# Design review: a nanobody against a bacterial cupin

The target was a cupin from bacteria.

Target sequence: MIIRHSEEMKTILMEKMRGGTGTVTVRHLLNPDEMLGKGRLFAENILPPGASIGLHPHHGDIEAYYFVEGNGVYYNNDERFEVRPGDLTLVDDNDSHSIENTGDGVLRFIALILFTGENK

Starting nanobody, numbered sequentially along the chain: QVQLQESGGGLVQAGGSLRLSCAASRSIDIFFSLNWYRQPPGMQRELVATIIDGDYTEYADSVKGRFTISRDRARNTVYLQMNSLKPEDTGVYYCNADSGVSVKTGEKNYWGQGTQVTVSS

A model of the two together, with the target as the first chain:
């Protein structure tokens, strides 16, 4: 059984994450070793206005974003999507994605990375 | 348990290069960060380089531009490329894997046994 209060969560400030702009706050909800070898990220990402996570590929894993607050622009490869609270995106293995905060407030979403077909 | 094994240390002249390797007994994707520390003679252990998910890297000021941390996920190995070595870089170099605090297993910091690097003037 795990209970983790928000102030206990490991939090990292990543400048120009994946070649993006600004500083992204990544708050780990589960630590990677708590994911039973099935994934490597379960985190809350917070982007101030104008910040982005740059376009990057996934190899051997997939990534879902669930948007909680704010508005943004998401790319899957070269295809552009507007995202808003309640939306879900999933980048497939061997595809690339990016996210930019285009709103006036913070963009907040939950990120989940799961491994494809590999057991630990 | 995770086991970390460093290699690649040795004696090198100032201005030379060494590449350290750290082989992990399990996937390096289970760690929050992978780090290199060093302990110079008679001094405290200090952080040299860190690599975090997505290949985000940070370096101590004393090694910026000379050292490069990298990883090979397929081989579960972390590297430290050390160029333009100085006598001040002499010390025992330790590989470290940080998986954060877990309520099930407690603090999860894993250390290798270290590899000696000696830089002669």
């Amino acid at each position: 059984m795990i209970i983790r209060h928000s102030e206990e969560m490991k939090t990292i400030l990543m400048e120009k994450m994946r070649g993006g702009t600004g500083t992204v706050t990544v708050r780990h909800l589960l630590n990677p070793d708590e994911m039973l070898g099935k994934g490597r990220l379960f985190a809350e990402n917070i982007l101030p206005p104008g910040a982005s996570i740059g376009l990057h590929p996934h190899h051997g894993d997939i990534e879902a974003y669930y948007f909680v607050e704010g508005n943004g622009v998401y790319y899957n490869n070269d295809e552009r999507f507007e995202v808003r609270p309640g939306d879900l995106t999933l980048v497939d293995d061997n595809d690339s994605h990016s996210i930019e905060n285009t709103g006036d407030g913070v963009l907040r979403f939950i990120a989940l990375i799961l491994f494809t077909g590999e057991n630990k | 348990q995770v086991q970390l094994q460093e290699s690649g240390g040795g004696l090198v002249q100032a201005g030379g290069s060494l590449r350290l390797s750290c082989a992990a007994s399990r996937s390096i994707d289970i760690f929050f960060s992978l780090n290199w520390y060093r302990q110079p003679p008679g001094m405290q252990r200090e952080l040299v380089a860190t690599i975090i998910d997505g290949d985000y890297t940070e370096y101590a000021d004393s090694v910026k531009g000379r050292f490069t941390i990298s990883r090979d996920r397929a081989r579960n190995t972390v590297y430290l490329q050390m160029n333009s070595l100085k006598p001040e870089d002499t010390g025992v170099y330790y590989c470290n894997a940080d998986s954060g605090v877990s309520v099930k297993t407690g603090e999860k910091n894993y250390w290798g046994q270290g590899t000696q690097v000696t830089v002669s003037s």

Every structure and binding effect described here was predicted by computation, not measured.

## 1. G54->D/K108->N

With G54->D/K108->N, predicted binding held steady. Binder G54, in CDR2, had no stable contact with the target, and the aspartate that replaced it only grazed target R18, forming no salt bridge despite the opposite charges. Position 108, in CDR3, made no lasting contact as either lysine or asparagine. The starting design remained the current lead.

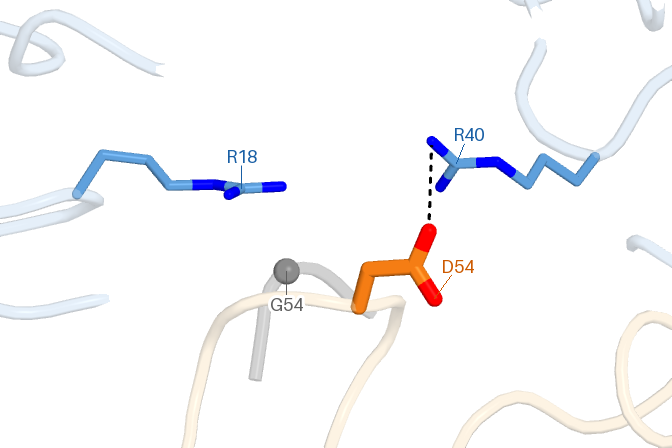
The G54->D edit near target R18 and R40, with the old side chain in gray, the new one in orange and target residues in blue. The close-ups each come from a single predicted structure, whose polar contacts are dashed; the text follows the consensus of the predictions, so the two can differ.

## 2. Y56->N

The Y56->N mutant was predicted to bind less tightly than the current lead. In CDR2, Y56 had rested against target M14, a favorable pairing of an aromatic ring with a nonpolar, sulfur-containing side chain. With asparagine, the binder could not be placed reliably on the target. A short polar amide was probably a poor substitute for the ring, and the edit was dropped.

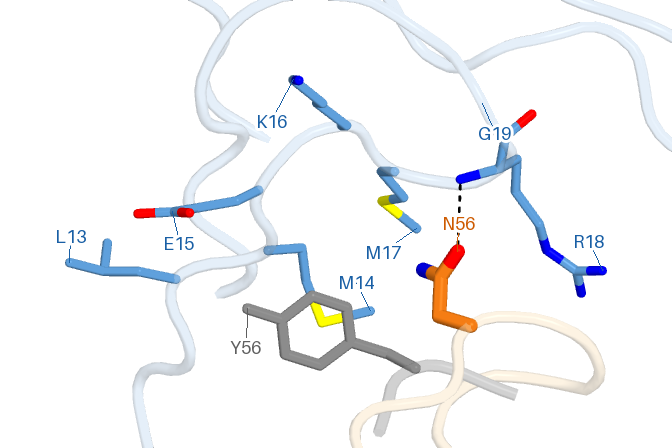
The Y56->N edit, shown with target residues L13 through G19.

## 3. S99->L

The S99->L edit seemed to hurt predicted binding. Binder S99, in CDR3, had lightly touched target N31 and D33. Leucine removed a hydroxyl and added nonpolar bulk beside these polar residues, which may have been hard to accommodate in this version of the binder. The modelled complex was too uncertain to confirm that, and the current lead was unchanged.

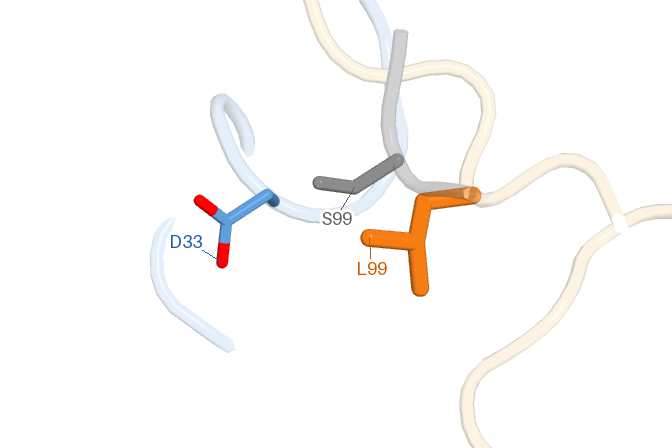
The S99->L edit beside target D33.

## 4. S99->E

With S99->E, the modelled association with the target seemed to deteriorate. The serine's glancing contacts with target N31 and D33 gave way to an arrangement too doubtful to interpret. Repulsion between the new carboxylate and target D33 was one plausible cause, and the longer side chain was another. The edit was not kept.

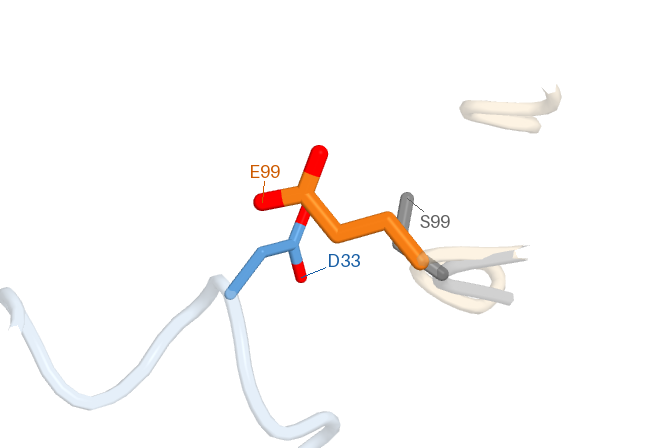
The S99->E edit near target D33, with the mutant laid onto the earlier design's pose.

## 5. S99->Y

Predicted affinity for S99->Y was compromised. Tyrosine retained a hydroxyl but carried it on a large ring, where serine had only brushed target N31 and D33. No dependable binding geometry emerged. Since nonpolar, acidic and aromatic replacements had all lost ground, the starting design appeared to tolerate extra bulk here poorly when nothing else changed. It stayed the current lead.

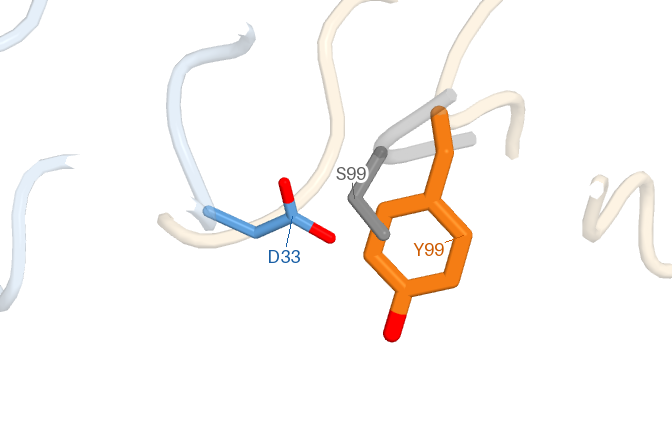
The S99->Y edit beside target D33.

## 6. Y56->G

Y56->G likely disfavored complex formation, according to the prediction. Glycine removed the CDR2 side chain that had lain against target M14, and the binder's position became uncertain. Added loop flexibility may have contributed, but the simplest inference, shared with the asparagine mutant, was that the ring's contact mattered. Y56 was retained.

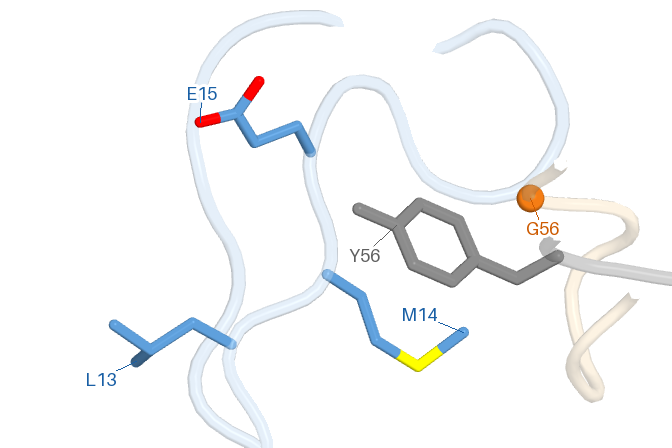
The Y56->G edit with target L13, M14 and E15.

## 7. I30->R/S99->L

With I30->R/S99->L, predicted binding improved. In CDR1, I30 had leaned on target D33 and shared a backbone-to-backbone hydrogen bond with it. R30 kept that bond, added a salt bridge to D33 and lay against target L36. Arginine suits such a site because its charged tip can pair with a carboxylate while its long stem meets a nonpolar neighbor. In CDR3, L99 settled against target D33, which serine had only grazed.

Because S99->L alone had been unfavorable, the arginine appeared to make the difference. It was never tried alone, however, so whether leucine helped in its company or was merely tolerated remained open. Both edits were carried forward in the new current lead.

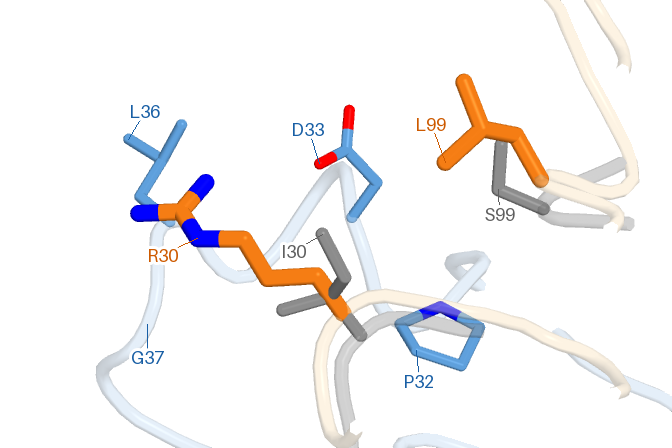
The I30->R/S99->L edits with target P32, D33, L36 and G37.

## 8. I52->Y

The I52->Y mutant was expected to bind more tightly than the current lead. Isoleucine at this CDR2 position had made only marginal contact with target M14, whereas tyrosine rested on target I12. The larger ring probably covered this nonpolar stretch of strand better.

Two contacts also appeared elsewhere: binder R30 pressed against target D33, and binder Y56 formed a hydrogen bond to the backbone of target E15. Part of the benefit may therefore have come from a small shift in how the whole binder sat. This mutant became the current lead.

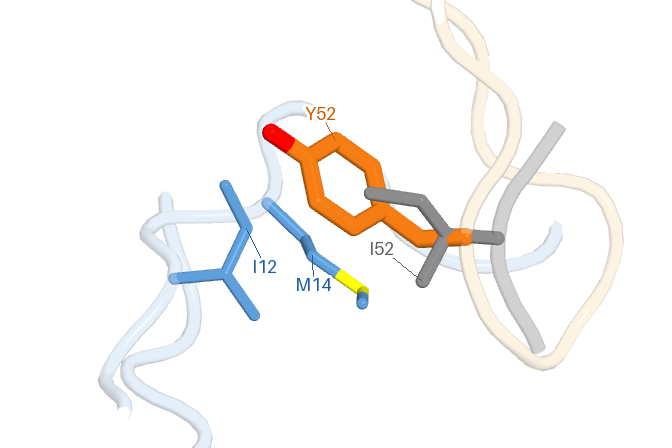
The I52->Y edit with target I12 and M14.

## 9. V101->S

The V101->S edit seemed to help predicted binding. In CDR3, V101 had skimmed target N31 and E34. With serine, the backbone at this position formed hydrogen bonds to target R4 and N31. As those bonds came from the main chain, the side chain's role was probably indirect: a polar residue without valine's branching may have fitted more easily against this charged, polar patch. The edit joined the current lead.

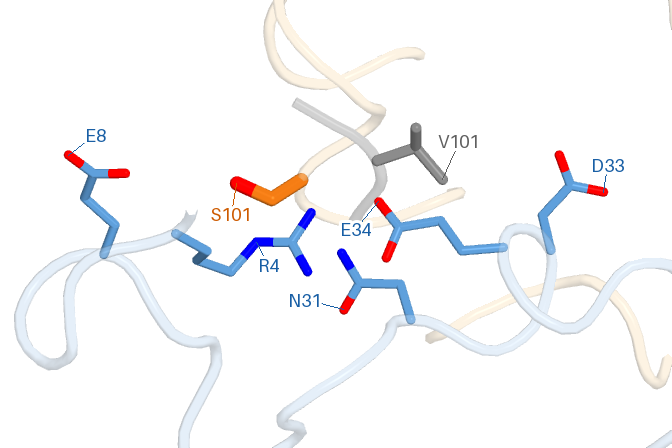
The V101->S edit among target R4, E8, N31, D33 and E34.

## 10. G54->L

With G54->L, the computed association seemed to hold at the same level. Binder G54 now lay in faint contact with target R18 and R40. Leucine reached a nonpolar cluster of target M14, M17, V26 and L41, and neighboring binder D55 gained a salt bridge with target R18. These contacts looked favorable and did not explain the lack of a gain. The current lead kept its glycine.

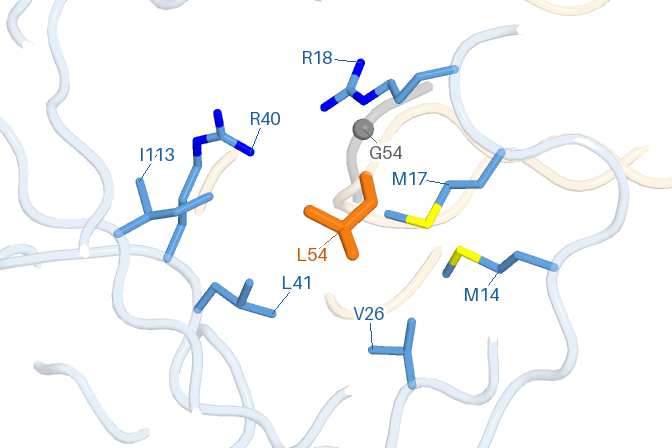
The G54->L edit with target M14, M17, R18, V26, R40, L41 and I113.

## 11. Y56->R/E107->D

Predicted affinity for Y56->R/E107->D was severely compromised. Binder Y56 had both covered target M14 and hydrogen-bonded to the backbone of target E15, while E107, in CDR3, had no persistent partner on the target. The mutant gave no trustworthy complex from which to read new contacts. Earlier results at position 56 made the loss of tyrosine the likelier cause, but the two edits were not separated. Neither was kept.

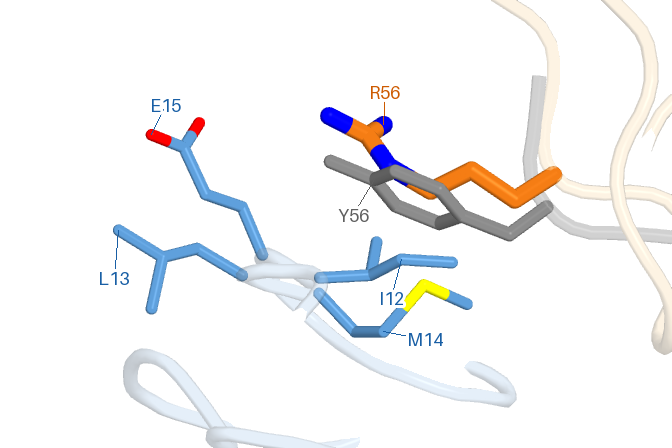
The Y56->R edit with target I12, L13, M14 and E15.

## 12. F32->W/D53->G

F32->W/D53->G was predicted to strongly disfavor complex formation. In CDR1, F32 had nestled among target K10, I12 and H28, and in CDR2, D53 had formed a salt bridge with target R40. The mutant could not be positioned with confidence. Tryptophan may have been too large for the phenylalanine's site, and glycine removed the charge that paired with R40. Either or both could have been responsible, and the current lead stood.

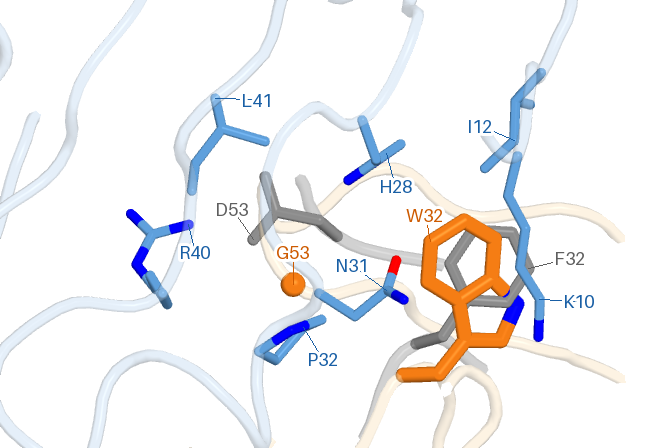
The F32->W/D53->G edits with target K10, I12, H28, N31, P32, R40 and L41.

## 13. S101->E

With S101->E, modelled binding stayed about the same. The hydrogen bonds from this CDR3 backbone to target R4 and N31 gave way to light contacts with target R4, E8, K10, N31 and E34. Those bonds were thus apparently dispensable. A flexible, charged side chain may have suited the polar surface, with the mix of positive and negative neighbors leaving no net advantage. S101 was retained.

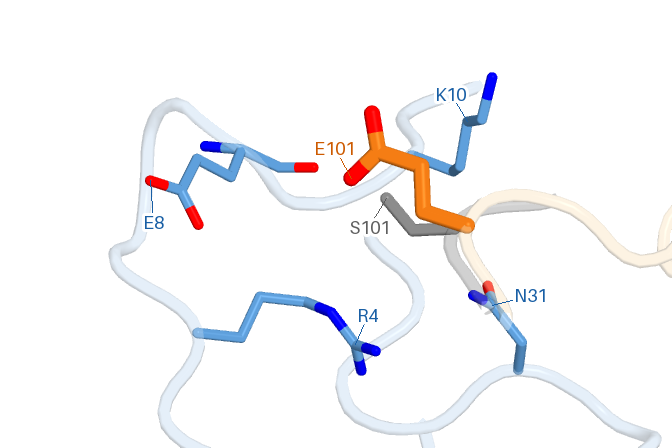
The S101->E edit with target R4, E8, K10 and N31.

## 14. K108->Y

The K108->Y mutant was predicted to bind about as well as the current lead. Neither residue at this CDR3 position engaged the target consistently. Binder Y56 picked up a contact with target I12, without evident benefit. As in the first mutant, position 108 seemed to lie outside the interface, and the edit was not carried forward.

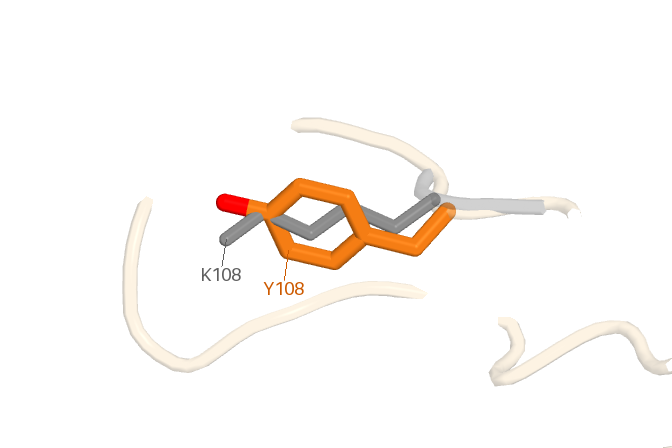
The K108->Y edit, with no target residue close enough to be drawn.

## 15. S101->N/S102->Y

The S101->N/S102->Y edits seemed to hurt predicted binding badly. In CDR3, S101 had bonded through its backbone to target R4 and N31, and S102 had just reached target N31 and E34. The mutant's placement was too uncertain to show what replaced these contacts. Enlarging two adjacent small residues may have crowded the loop, though neither edit could be blamed individually. Both serines stayed.

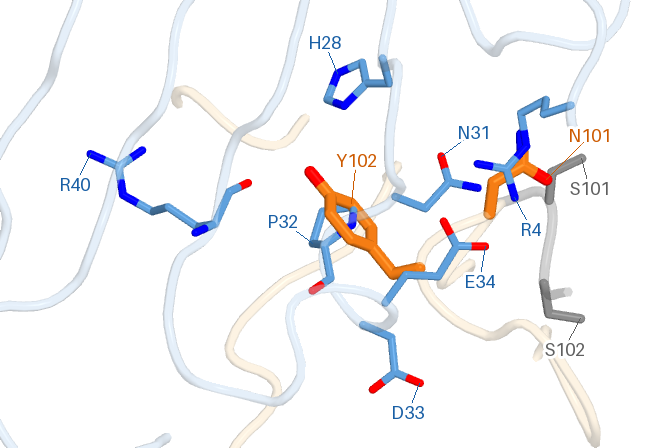
The S101->N/S102->Y mutant laid onto the earlier design's pose, with target R4, H28, N31, P32, D33, E34 and R40.

## 16. S101->Y

With S101->Y, the predicted association seemed to weaken. Y101 preserved the backbone hydrogen bonds to target R4 and N31 and added a contact with target E8, while binder D98 gained a salt bridge with target K10. The contacts did not account for the decline. A bulky ring may have carried a cost in loop shape or in displacing water from charged neighbors. The edit was dropped.

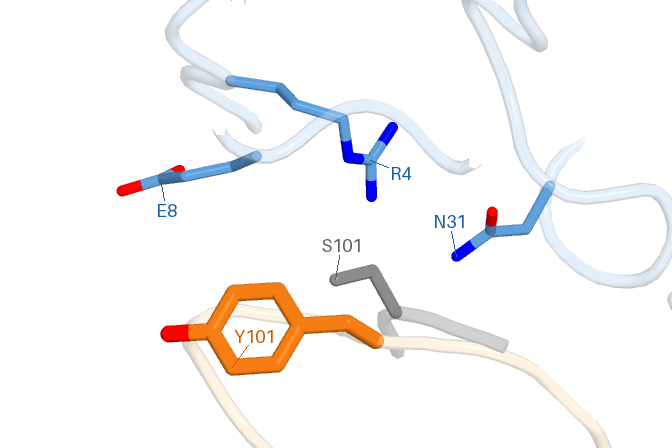
The S101->Y edit with target R4, E8 and N31.

## 17. F31->H

Computed affinity for F31->H was greatly compromised. In CDR1, F31 had made only slight contact with target P32, yet with histidine no reliable complex was obtained. So small a contact hardly explained so large a loss. The phenylalanine may instead have supported the loop that presented binder R30 and F32, a job that a smaller, more polar ring could do less well. F31 was retained.

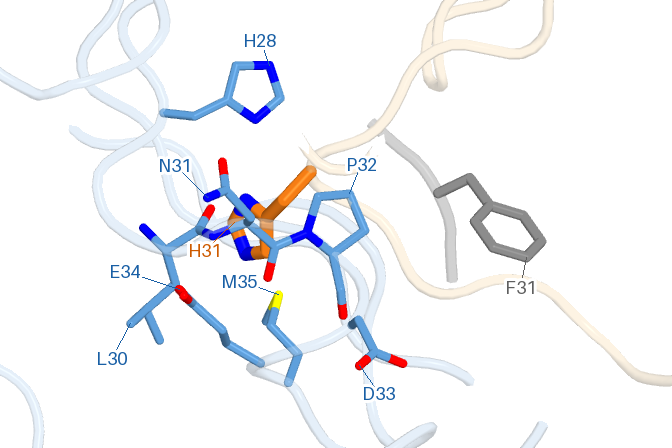
The F31->H mutant laid onto the earlier design's pose, with target H28 and L30 through M35.

## The final design

The best design came from mutant 9 and carried I30->R/I52->Y/S99->L/V101->S. It was predicted to bind far better than the starting nanobody, although its modelled interface was only moderately certain.

Final sequence: QVQLQESGGGLVQAGGSLRLSCAASRSIDRFFSLNWYRQPPGMQRELVATIYDGDYTEYADSVKGRFTISRDRARNTVYLQMNSLKPEDTGVYYCNADLGSSVKTGEKNYWGQGTQVTVSS

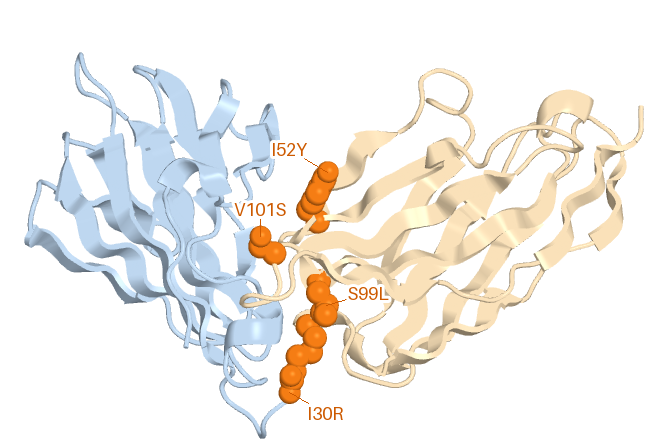
The whole final complex, with the target in pale blue, the binder in pale orange and the side chains that differ from the start as orange spheres.

## What this target wants from a binder

Around target D33, the predictions favored positive charge. Binder R30 combined a salt bridge and a backbone hydrogen bond there with contact to target L36, and binder R26 supplied a second salt bridge. L99 also lay against D33, but was supported only in combination with R30. Binder S27, D29 and R30 engaged the target's terminal K120, although positions 26, 27 and 29 were never varied.

Along the target strand bearing I12 and M14, the predictions favored aromatic side chains: F32 and Y52 on I12, and Y56 on M14 with a hydrogen bond to the E15 backbone. The acidic binder residue D53 paired with target R40. At binder position 101, they favored a polar residue without a bulky ring, with serine and glutamate faring about equally. They also favored keeping F31, despite its minimal contact.

The predictions argued against replacing Y56, putting histidine at 31 or tyrosine at 101, and enlarging position 99 on its own. F32->W/D53->G and S101->N/S102->Y were strongly disfavored as pairs, with the individual effects unresolved. Edits at 54 and 108 were tolerated but brought no predicted gain, even when they added contacts.